Designing a minibinder against an Actinoalloteichus polyketide cyclase family protein

The starting design is a 90-residue minibinder that lays its second and third helices against the target, an Actinoalloteichus protein of the polyketide cyclase / dehydrase and lipid transport family.

Target sequence: MEDRQISATRTISAPADRLFNIVADPSKHALIDGSSTVRAAQDGTPERLELGTRFGMSMRLGVSYKILNKVVEFEEGKVIGWCHMGLHVWRWEFRALDEERTEVVETFDWSQVKWPKAYELAGIPRRNLRAMQATLRRMEQIVLI

Starting design: KKSLFSFLFSGGGSSSSERFRKLAEEYLKEFSKFFKAAKKDQLEEIKEVASSNGSSSEVLKELEEFSTSFIGYMYEMFMLMFRRLIKKAQ

Predicted starting complex, target first:
Amino acid sequence: MEDRQISATRTISAPADRLFNIVADPSKHALIDGSSTVRAAQDGTPERLELGTRFGMSMRLGVSYKILNKVVEFEEGKVIGWCHMGLHVWRWEFRALDEERTEVVETFDWSQVKWPKAYELAGIPRRNLRAMQATLRRMEQIVLI
Amino acid sequence: KKSLFSFLFSGGGSSSSERFRKLAEEYLKEFSKFFKAAKKDQLEEIKEVASSNGSSSEVLKELEEFSTSFIGYMYEMFMLMFRRLIKKAQ
Repeated sequence: MEDRQISATRTISAPADRLFNIVADPSKHALIDGSSTVRAAQDGTPERLELGTRFGMSMRLGVSYKILNKVVEFEEGKVIGWCHMGLHVWRWEFRALDEERTEVVETFDWSQVKWPKAYELAGIPRRNLRAMQATLRRMEQIVLI
Repeated sequence: KKSLFSFLFSGGGSSSSERFRKLAEEYLKEFSKFFKAAKKDQLEEIKEVASSNGSSSEVLKELEEFSTSFIGYMYEMFMLMFRRLIKKAQ
């Protein structure tokens, strides 16, 4: 049985703190988003995430809607994780290989969702894995100038 | 009188139509369980926000944001499940 989490990994030629700061800035989320659903951070969103920050995202899937997230994991330069009200977690990890290269891991974890079968029936994990791989490629493109 | 309509209405449907109907019933049942679980969690979050030490206007704003996000979450899950069902029917 699956442990109900999936990850995408990419080594990117950039310092860990630079990549961390992209994810810590909610206004950059739509720029790197590989799912085609994230449109913008909502008005009033802090310029930088920290533990306990609540932040809203404007989304589109056929019609527009809103999602509220809360930062539940935070270690400066190393980890940012936020949960959705459904208790699934998005987690970013930044492992410096040296001063100029970073292993970036993005994880989608639905193990704590109260009814995780719905996610699996909806095909969400496979869809999200594709989106996560695309997100990492977009992040790499942004920093490879 | 032997027609495709007579066959369908007499309860003798095609195996494809019956399979889709059963699959749709499965999806709706699982969405109902998901909705019930998500509603319970939302009510607990509302209680926590309502008990916060923020001003009345701040608490009301947070409650509105949670309610809007709950509707967004239900829409997203329903649409992703619906799109998956349609894809399997094709």

The binder's second helix follows the target from Lys114 to Leu121. Its third helix crosses the target's Leu61 to Leu68 stretch, the region around Met85 and the helix bearing Tyr119. None of these binders has been made or assayed; all structures and outcomes are computed. Each mutant is built on the best design so far, called the template, and every swap is in the binder.

1. Problem: What follows from swapping Tyr27 to Ile, Glu30 to Asn and Ala37 to Gln, all in the second helix? Solution: The mutant is predicted to bind far worse and cannot be placed reliably. In the template, Tyr27 hydrogen-bonds to the backbone of target Leu121, and Glu30 to target Trp115. Shorter side chains may forfeit those bonds, though no swap is isolated.

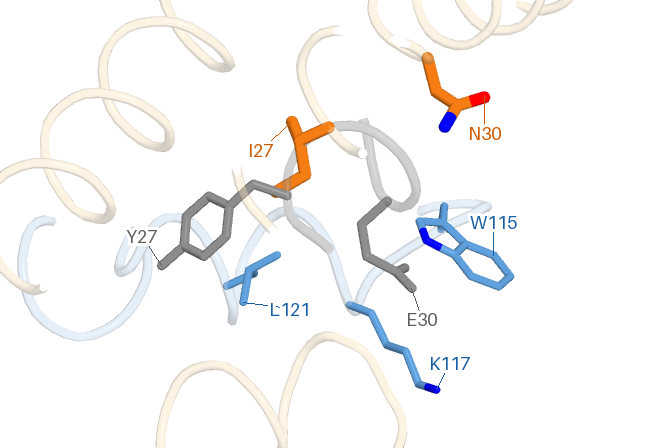
Glu30 to Asn and Tyr27 to Ile, overlaid on the template's pose near target Trp115 and Leu121, with old side chains gray, new ones orange and target residues blue. These views use one predicted model apiece and draw its polar contacts as dashes; the description keeps to bonds found in a majority of the models.

2. Problem: How do Glu30 to Tyr and, in the third helix, Tyr73 to Thr fare? Solution: Predicted binding is far weaker. The swaps replace the hydrogen-bond partners of target Trp115 and Tyr119, but without a trustworthy model of the complex, neither can be singled out.

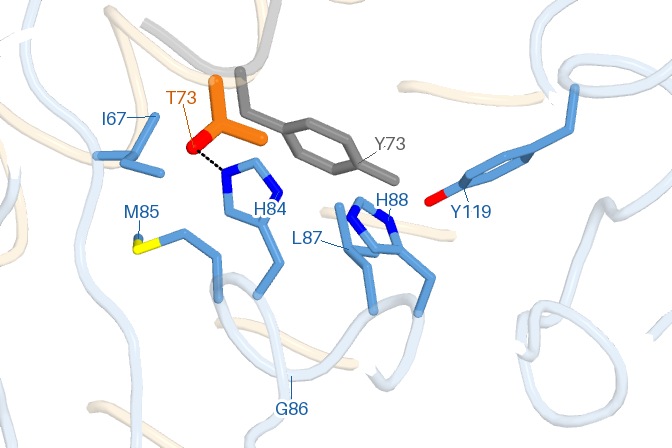
Tyr73 to Thr beside target His84, Met85 and Tyr119.

3. Problem: What about Asp41 to Gln in the second helix and Met77 to Phe in the third? Solution: This mutant is predicted to bind worse. Residue 41 moves from target Lys114 to Leu87, while Phe77 keeps methionine's contacts with target Ala118, Tyr119 and Ile124. A rigid ring may fit there less comfortably, but the contacts offer no clear explanation.

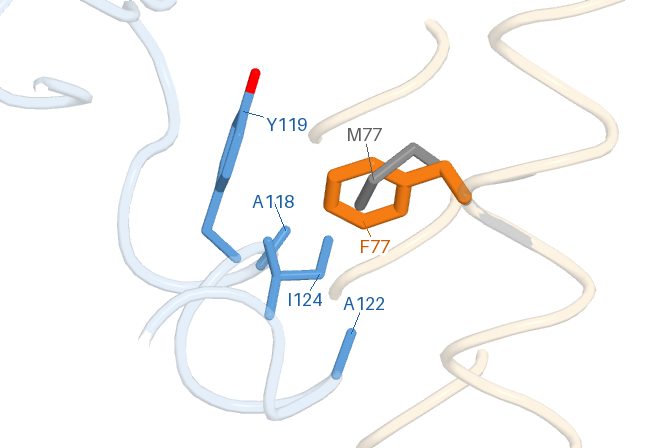
Met77 to Phe among target Ala118, Tyr119 and Ile124.

4. Problem: What comes of Ala37 to Glu, Asp41 to Asn and Tyr73 to Thr? Solution: The mutant is predicted to bind more tightly and becomes the template. Where alanine hardly reached, Glu37 lies against target Leu87 and Val113 and hydrogen-bonds to the backbone of Lys114 and Trp115. Asn41 bonds to the backbone of target Met85 and Gly86, and Thr73 trades a bond to target Tyr119 for one to His84. Together these plausibly outweigh the losses, which include Glu30's bond to target Trp115 and Glu62's salt bridge to target Arg54.

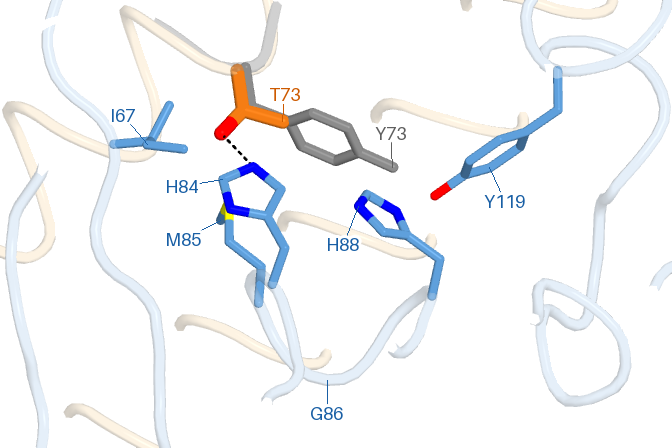
Tyr73 to Thr with target His84, Met85, Gly86 and Tyr119.

5. Problem: What happens with Phe34 to Met in the second helix and Phe66 to Val in the third? Solution: Weaker binding is predicted. Residue 34 gives up target Leu87, and Val66 only grazes target Leu68, whereas the ring covered both it and Arg54. Thr73 also loses target His84. The broad aromatic faces may help seat both helices.

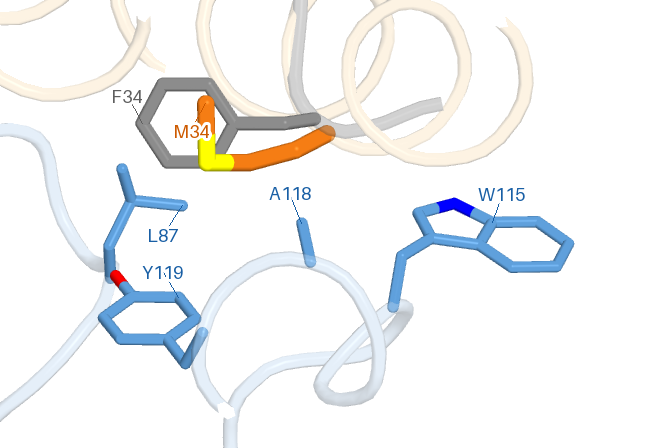
Phe34 to Met near target Leu87, Ala118 and Tyr119.

6. Problem: How does the second helix take Phe34 to Leu, Glu37 to Arg and Gln42 to Lys? Solution: The mutant is predicted to bind much more weakly, with no dependable placement. Arginine cannot accept backbone hydrogen bonds as Glu37 can, a likely cost. The other swaps alter side chains resting on target Leu87, Tyr119 and Met85, and may contribute.

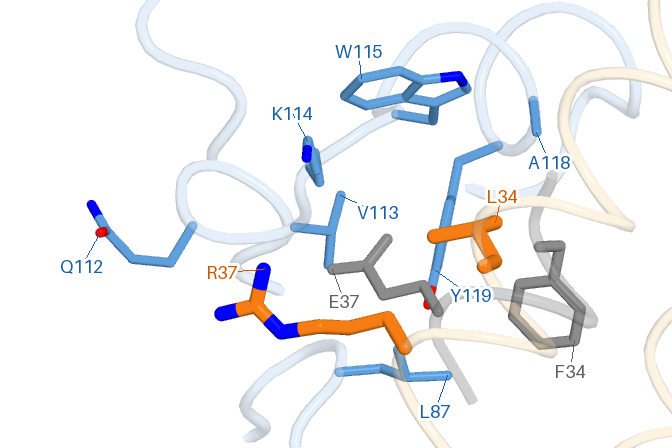
Glu37 to Arg and Phe34 to Leu near target Leu87, Lys114, Trp115 and Tyr119.

7. Problem: What do Glu26 to Leu and Lys33 to Leu do in the same helix? Solution: Predicted binding is far worse, and the binder's position becomes uncertain. The original residues lean on target Leu121 and Trp115, respectively. Leucine might seem suited to such hydrophobic partners, and the contacts leave the drop unexplained.

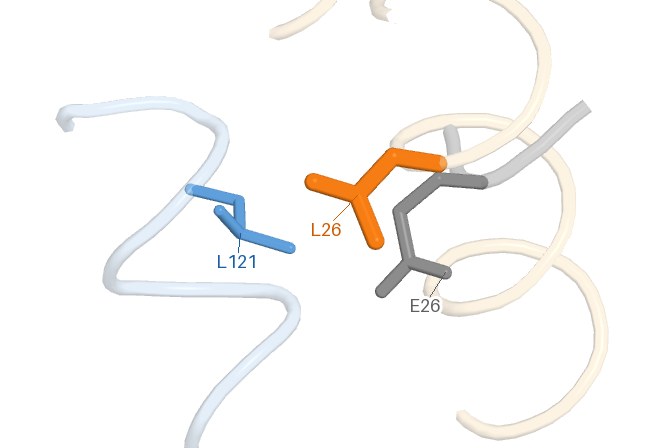
Glu26 to Leu beside target Leu121.

8. Problem: Where do Lys33 to Trp, Ala38 to Val and, late in the third helix, Arg84 to Trp lead? Solution: This mutant is predicted to bind far worse, and no reliable complex emerges. All three swaps add bulk, near target Trp115, Met85 and Ala122 respectively, so crowding is one possible cause.

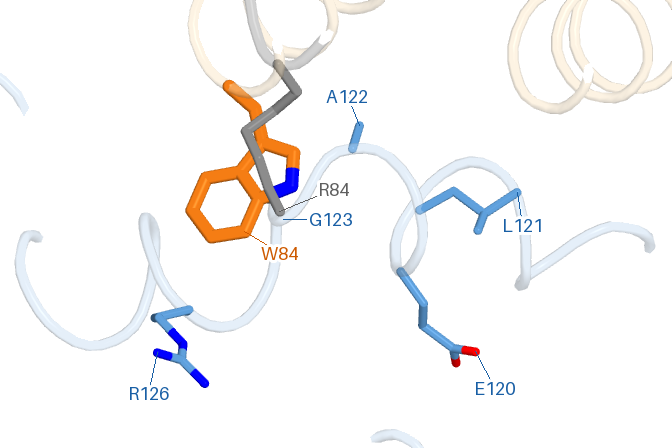
Arg84 to Trp near target Ala122, Gly123 and Arg126.

9. Problem: What is the effect of Lys33 to Ile with Glu37 to Ser? Solution: The mutant is predicted to bind more weakly. Ile33 still meets target Trp115, but Ser37 scarcely reaches the loop that glutamate held, and Asn41 loses its backbone bonds too. Serine is probably too short, and a new salt bridge from Glu30 to target Lys117 does not compensate.

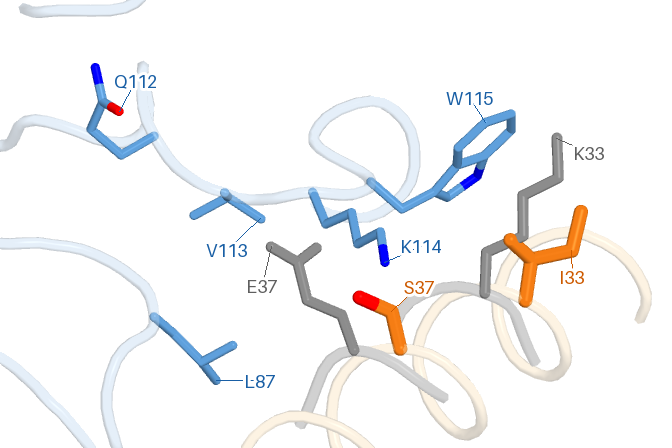
Glu37 to Ser and Lys33 to Ile by target Val113, Lys114 and Trp115.

10. Problem: How about Glu37 to Arg with Glu65 to Gln in the third helix? Solution: Worse binding is predicted. Arg37 touches target Lys114 but makes none of glutamate's backbone bonds, while Gln65 gains contact with target Leu68. Length alone seems insufficient at position 37 without a hydrogen-bond acceptor.

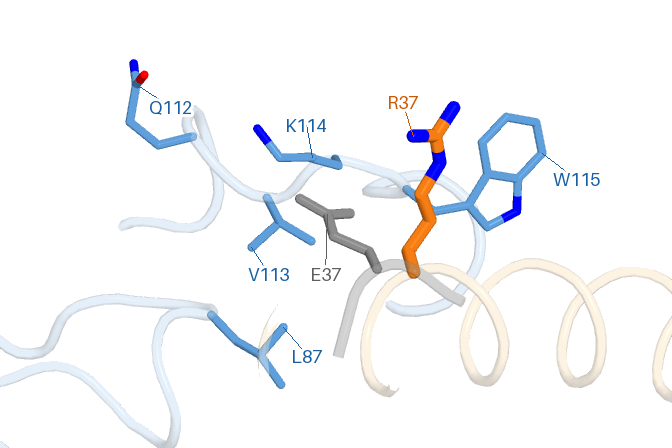
Glu37 to Arg by target Leu87, Lys114 and Trp115.

11. Problem: What results from Lys33 to Met plus the third-helix swaps Glu65 to Trp and Gly72 to Leu? Solution: The mutant is predicted to bind worse. Met33 keeps target Trp115, Leu72 meets target Tyr65, and Trp65 spreads over target Gln42, Gly56, Lys66 and Leu68. However, binder Phe66, Ser69 and Phe70 lose their packing against target Arg54, Leu68 and Met85, so the new bulk may displace more useful contacts.

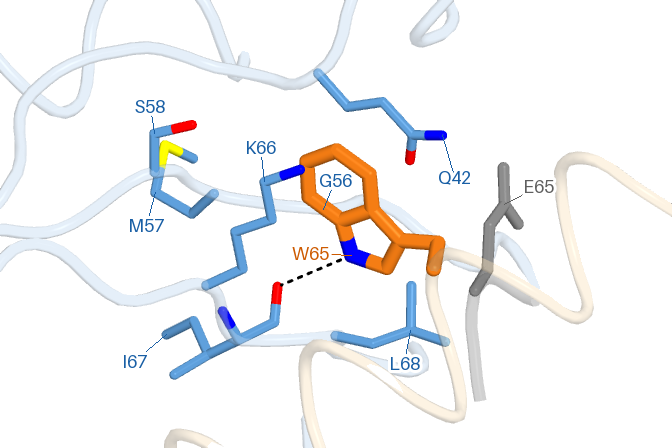
Glu65 to Trp against target Gln42, Gly56, Lys66 and Leu68.

12. Problem: How do Gln42 to Met and Arg84 to Glu fare? Solution: Predicted to bind better, this mutant becomes the template. Met42 retains the contact with target Met85, giving it a more hydrophobic partner. Glu84 keeps target Ala122, adds Gly123 and forms a salt bridge with Arg126, which arginine would tend to repel. Either swap, or both, could supply the gain.

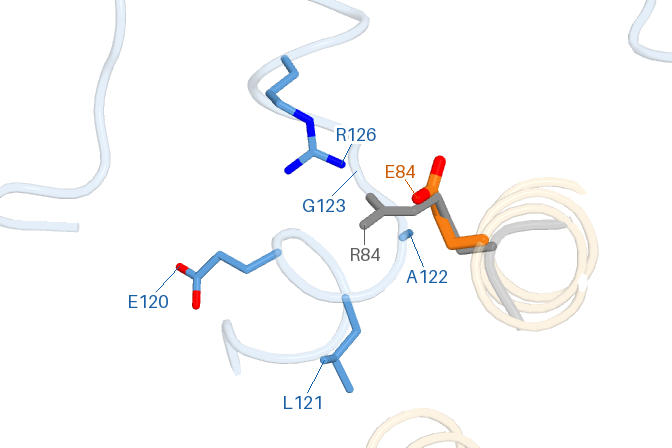
Arg84 to Glu near target Ala122, Gly123 and Arg126.

13. Problem: What follows from Ser57 to Glu, Met79 to Tyr and Arg83 to Glu along the third helix? Solution: Predicted binding is about the same, so the template stays. Tyr79 settles against target Leu61, Glu83 leaves that leucine to pair with target Arg127, and residue 57 has no lasting contact. Binder Glu48 loses its salt bridge to target Arg54, perhaps offsetting the gains.

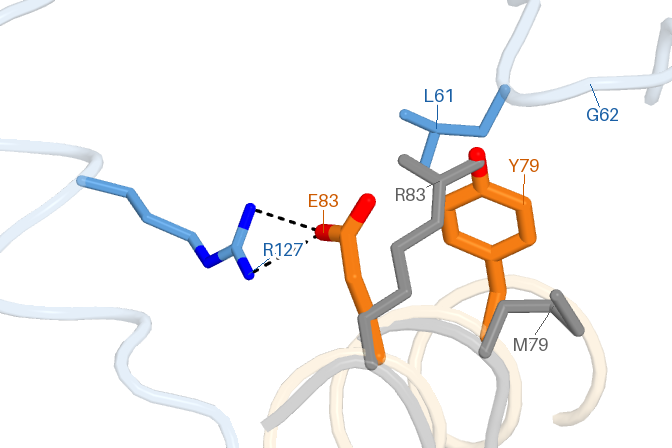
Arg83 to Glu and Met79 to Tyr near target Leu61 and Arg127.

14. Problem: What about Asn41 to Phe, Met77 to Tyr and Glu84 to Asp? Solution: The mutant is predicted to bind far more weakly and finds no convincing position. Phenylalanine cannot make Asn41's backbone bonds, tyrosine may crowd the hydrophobic site around Met77, and aspartate may fall short of target Arg126. Their separate costs are unknown.

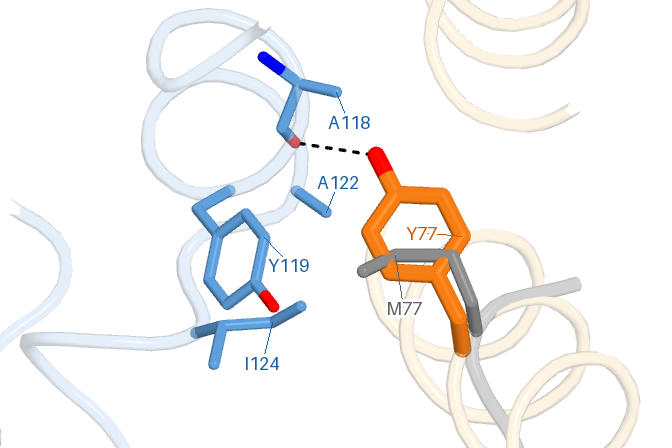
Met77 to Tyr among target Ala118, Tyr119 and Ile124.

15. Problem: What happens when Tyr27 to Ile joins Tyr75 to Asp and Glu76 to Val in the third helix? Solution: Much worse binding is predicted. Ile27 loses the backbone bond to target Leu121, and Asp75 loses those to target Leu61 and Val63, along with the ring's packing. Val76 touches target Tyr65 but cannot hydrogen-bond to it. The original side chains appear valuable for combining reach with a polar tip.

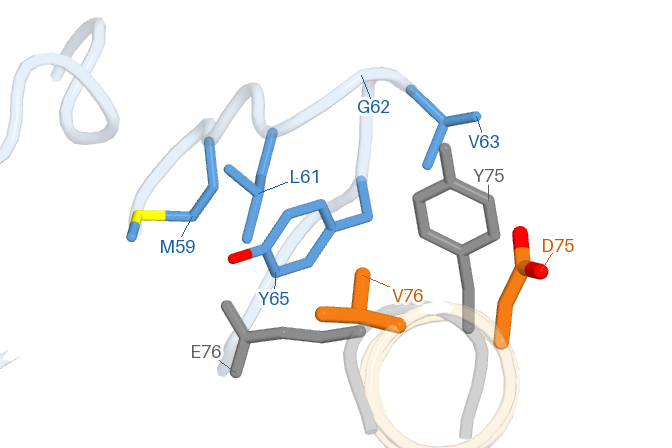
Tyr75 to Asp and Glu76 to Val beside target Leu61, Val63 and Tyr65.

16. Problem: What comes of Glu45 to Arg in the second helix and Leu80 to Glu in the third? Solution: This mutant is predicted to bind more weakly. Arg45 puts a positive charge beside target Arg54 in place of a salt bridge, and binder Glu48 and Phe66 lose that arginine too. Glu80 pairs with target Arg127 but brings charge against target Leu61 and Ile124. Both repulsion and charge burial may contribute.

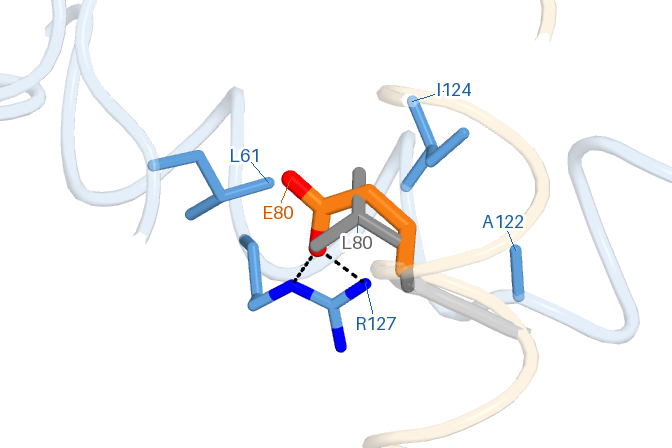
Leu80 to Glu among target Leu61, Ile124 and Arg127.

17. Problem: What do Phe7 to Leu in the first helix and Ser14 to Glu in the following loop do? Solution: Predicted binding is essentially unchanged, and the template is kept. Neither position holds a steady contact with the target before or after, which probably explains why.

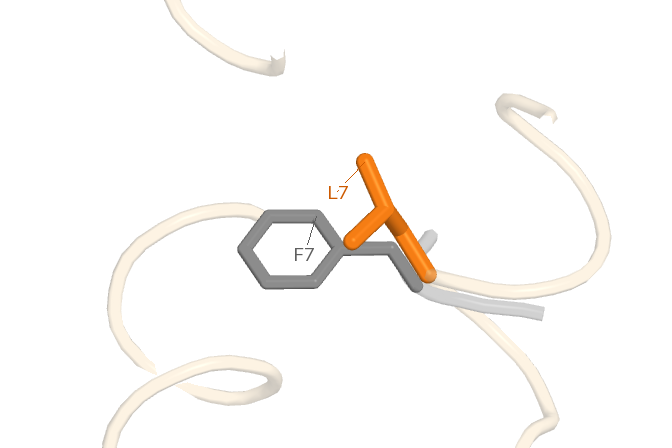
Phe7 to Leu, with no target residue close enough to show.

The best design is mutant 12, which is predicted to bind far better than the start and has a confidently modelled interface. It carries Ala37 to Glu, Asp41 to Asn, Gln42 to Met, Tyr73 to Thr and Arg84 to Glu.

Final design: KKSLFSFLFSGGGSSSSERFRKLAEEYLKEFSKFFKEAKKNMLEEIKEVASSNGSSSEVLKELEEFSTSFIGTMYEMFMLMFRELIKKAQ

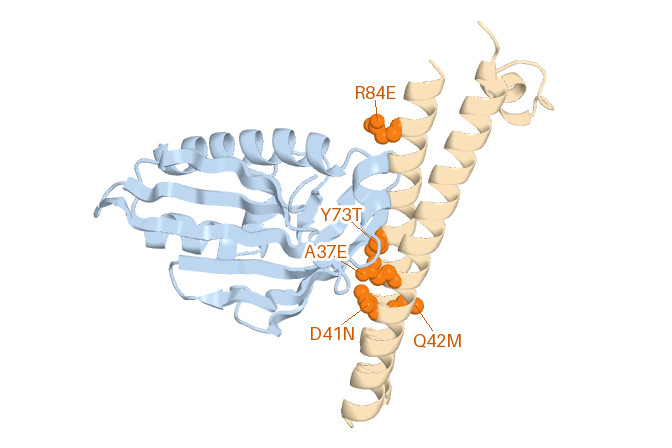
The final complex, with the target pale blue, the binder pale orange and side chains that differ from the start as orange spheres.

The predictions favor a binder that hydrogen-bonds to this target's exposed backbone, through a long acceptor like Glu37, an amide like Asn41 and the hydroxyls of Tyr27, Ser69 and Tyr75. Binder Thr73 and Glu76 add bonds to target His84 and Tyr65. Packing comes from the binder's rings at Phe34, Phe66 and Phe70 and its flexible hydrophobic chains at Met42, Met77, Leu80 and Met81. Acids suit the target's arginines, with binder Glu45 and Glu48 facing Arg54 and binder Glu84 facing Arg126.

Because the swaps come in groups, advice on single positions is inferred. Still, the predictions favor keeping binder Lys33 and avoiding serine or arginine at 37, rings at 77, positive charge at 45, smaller replacements for the aromatics at 27, 34, 66 and 75, and added bulk that displaces existing contacts.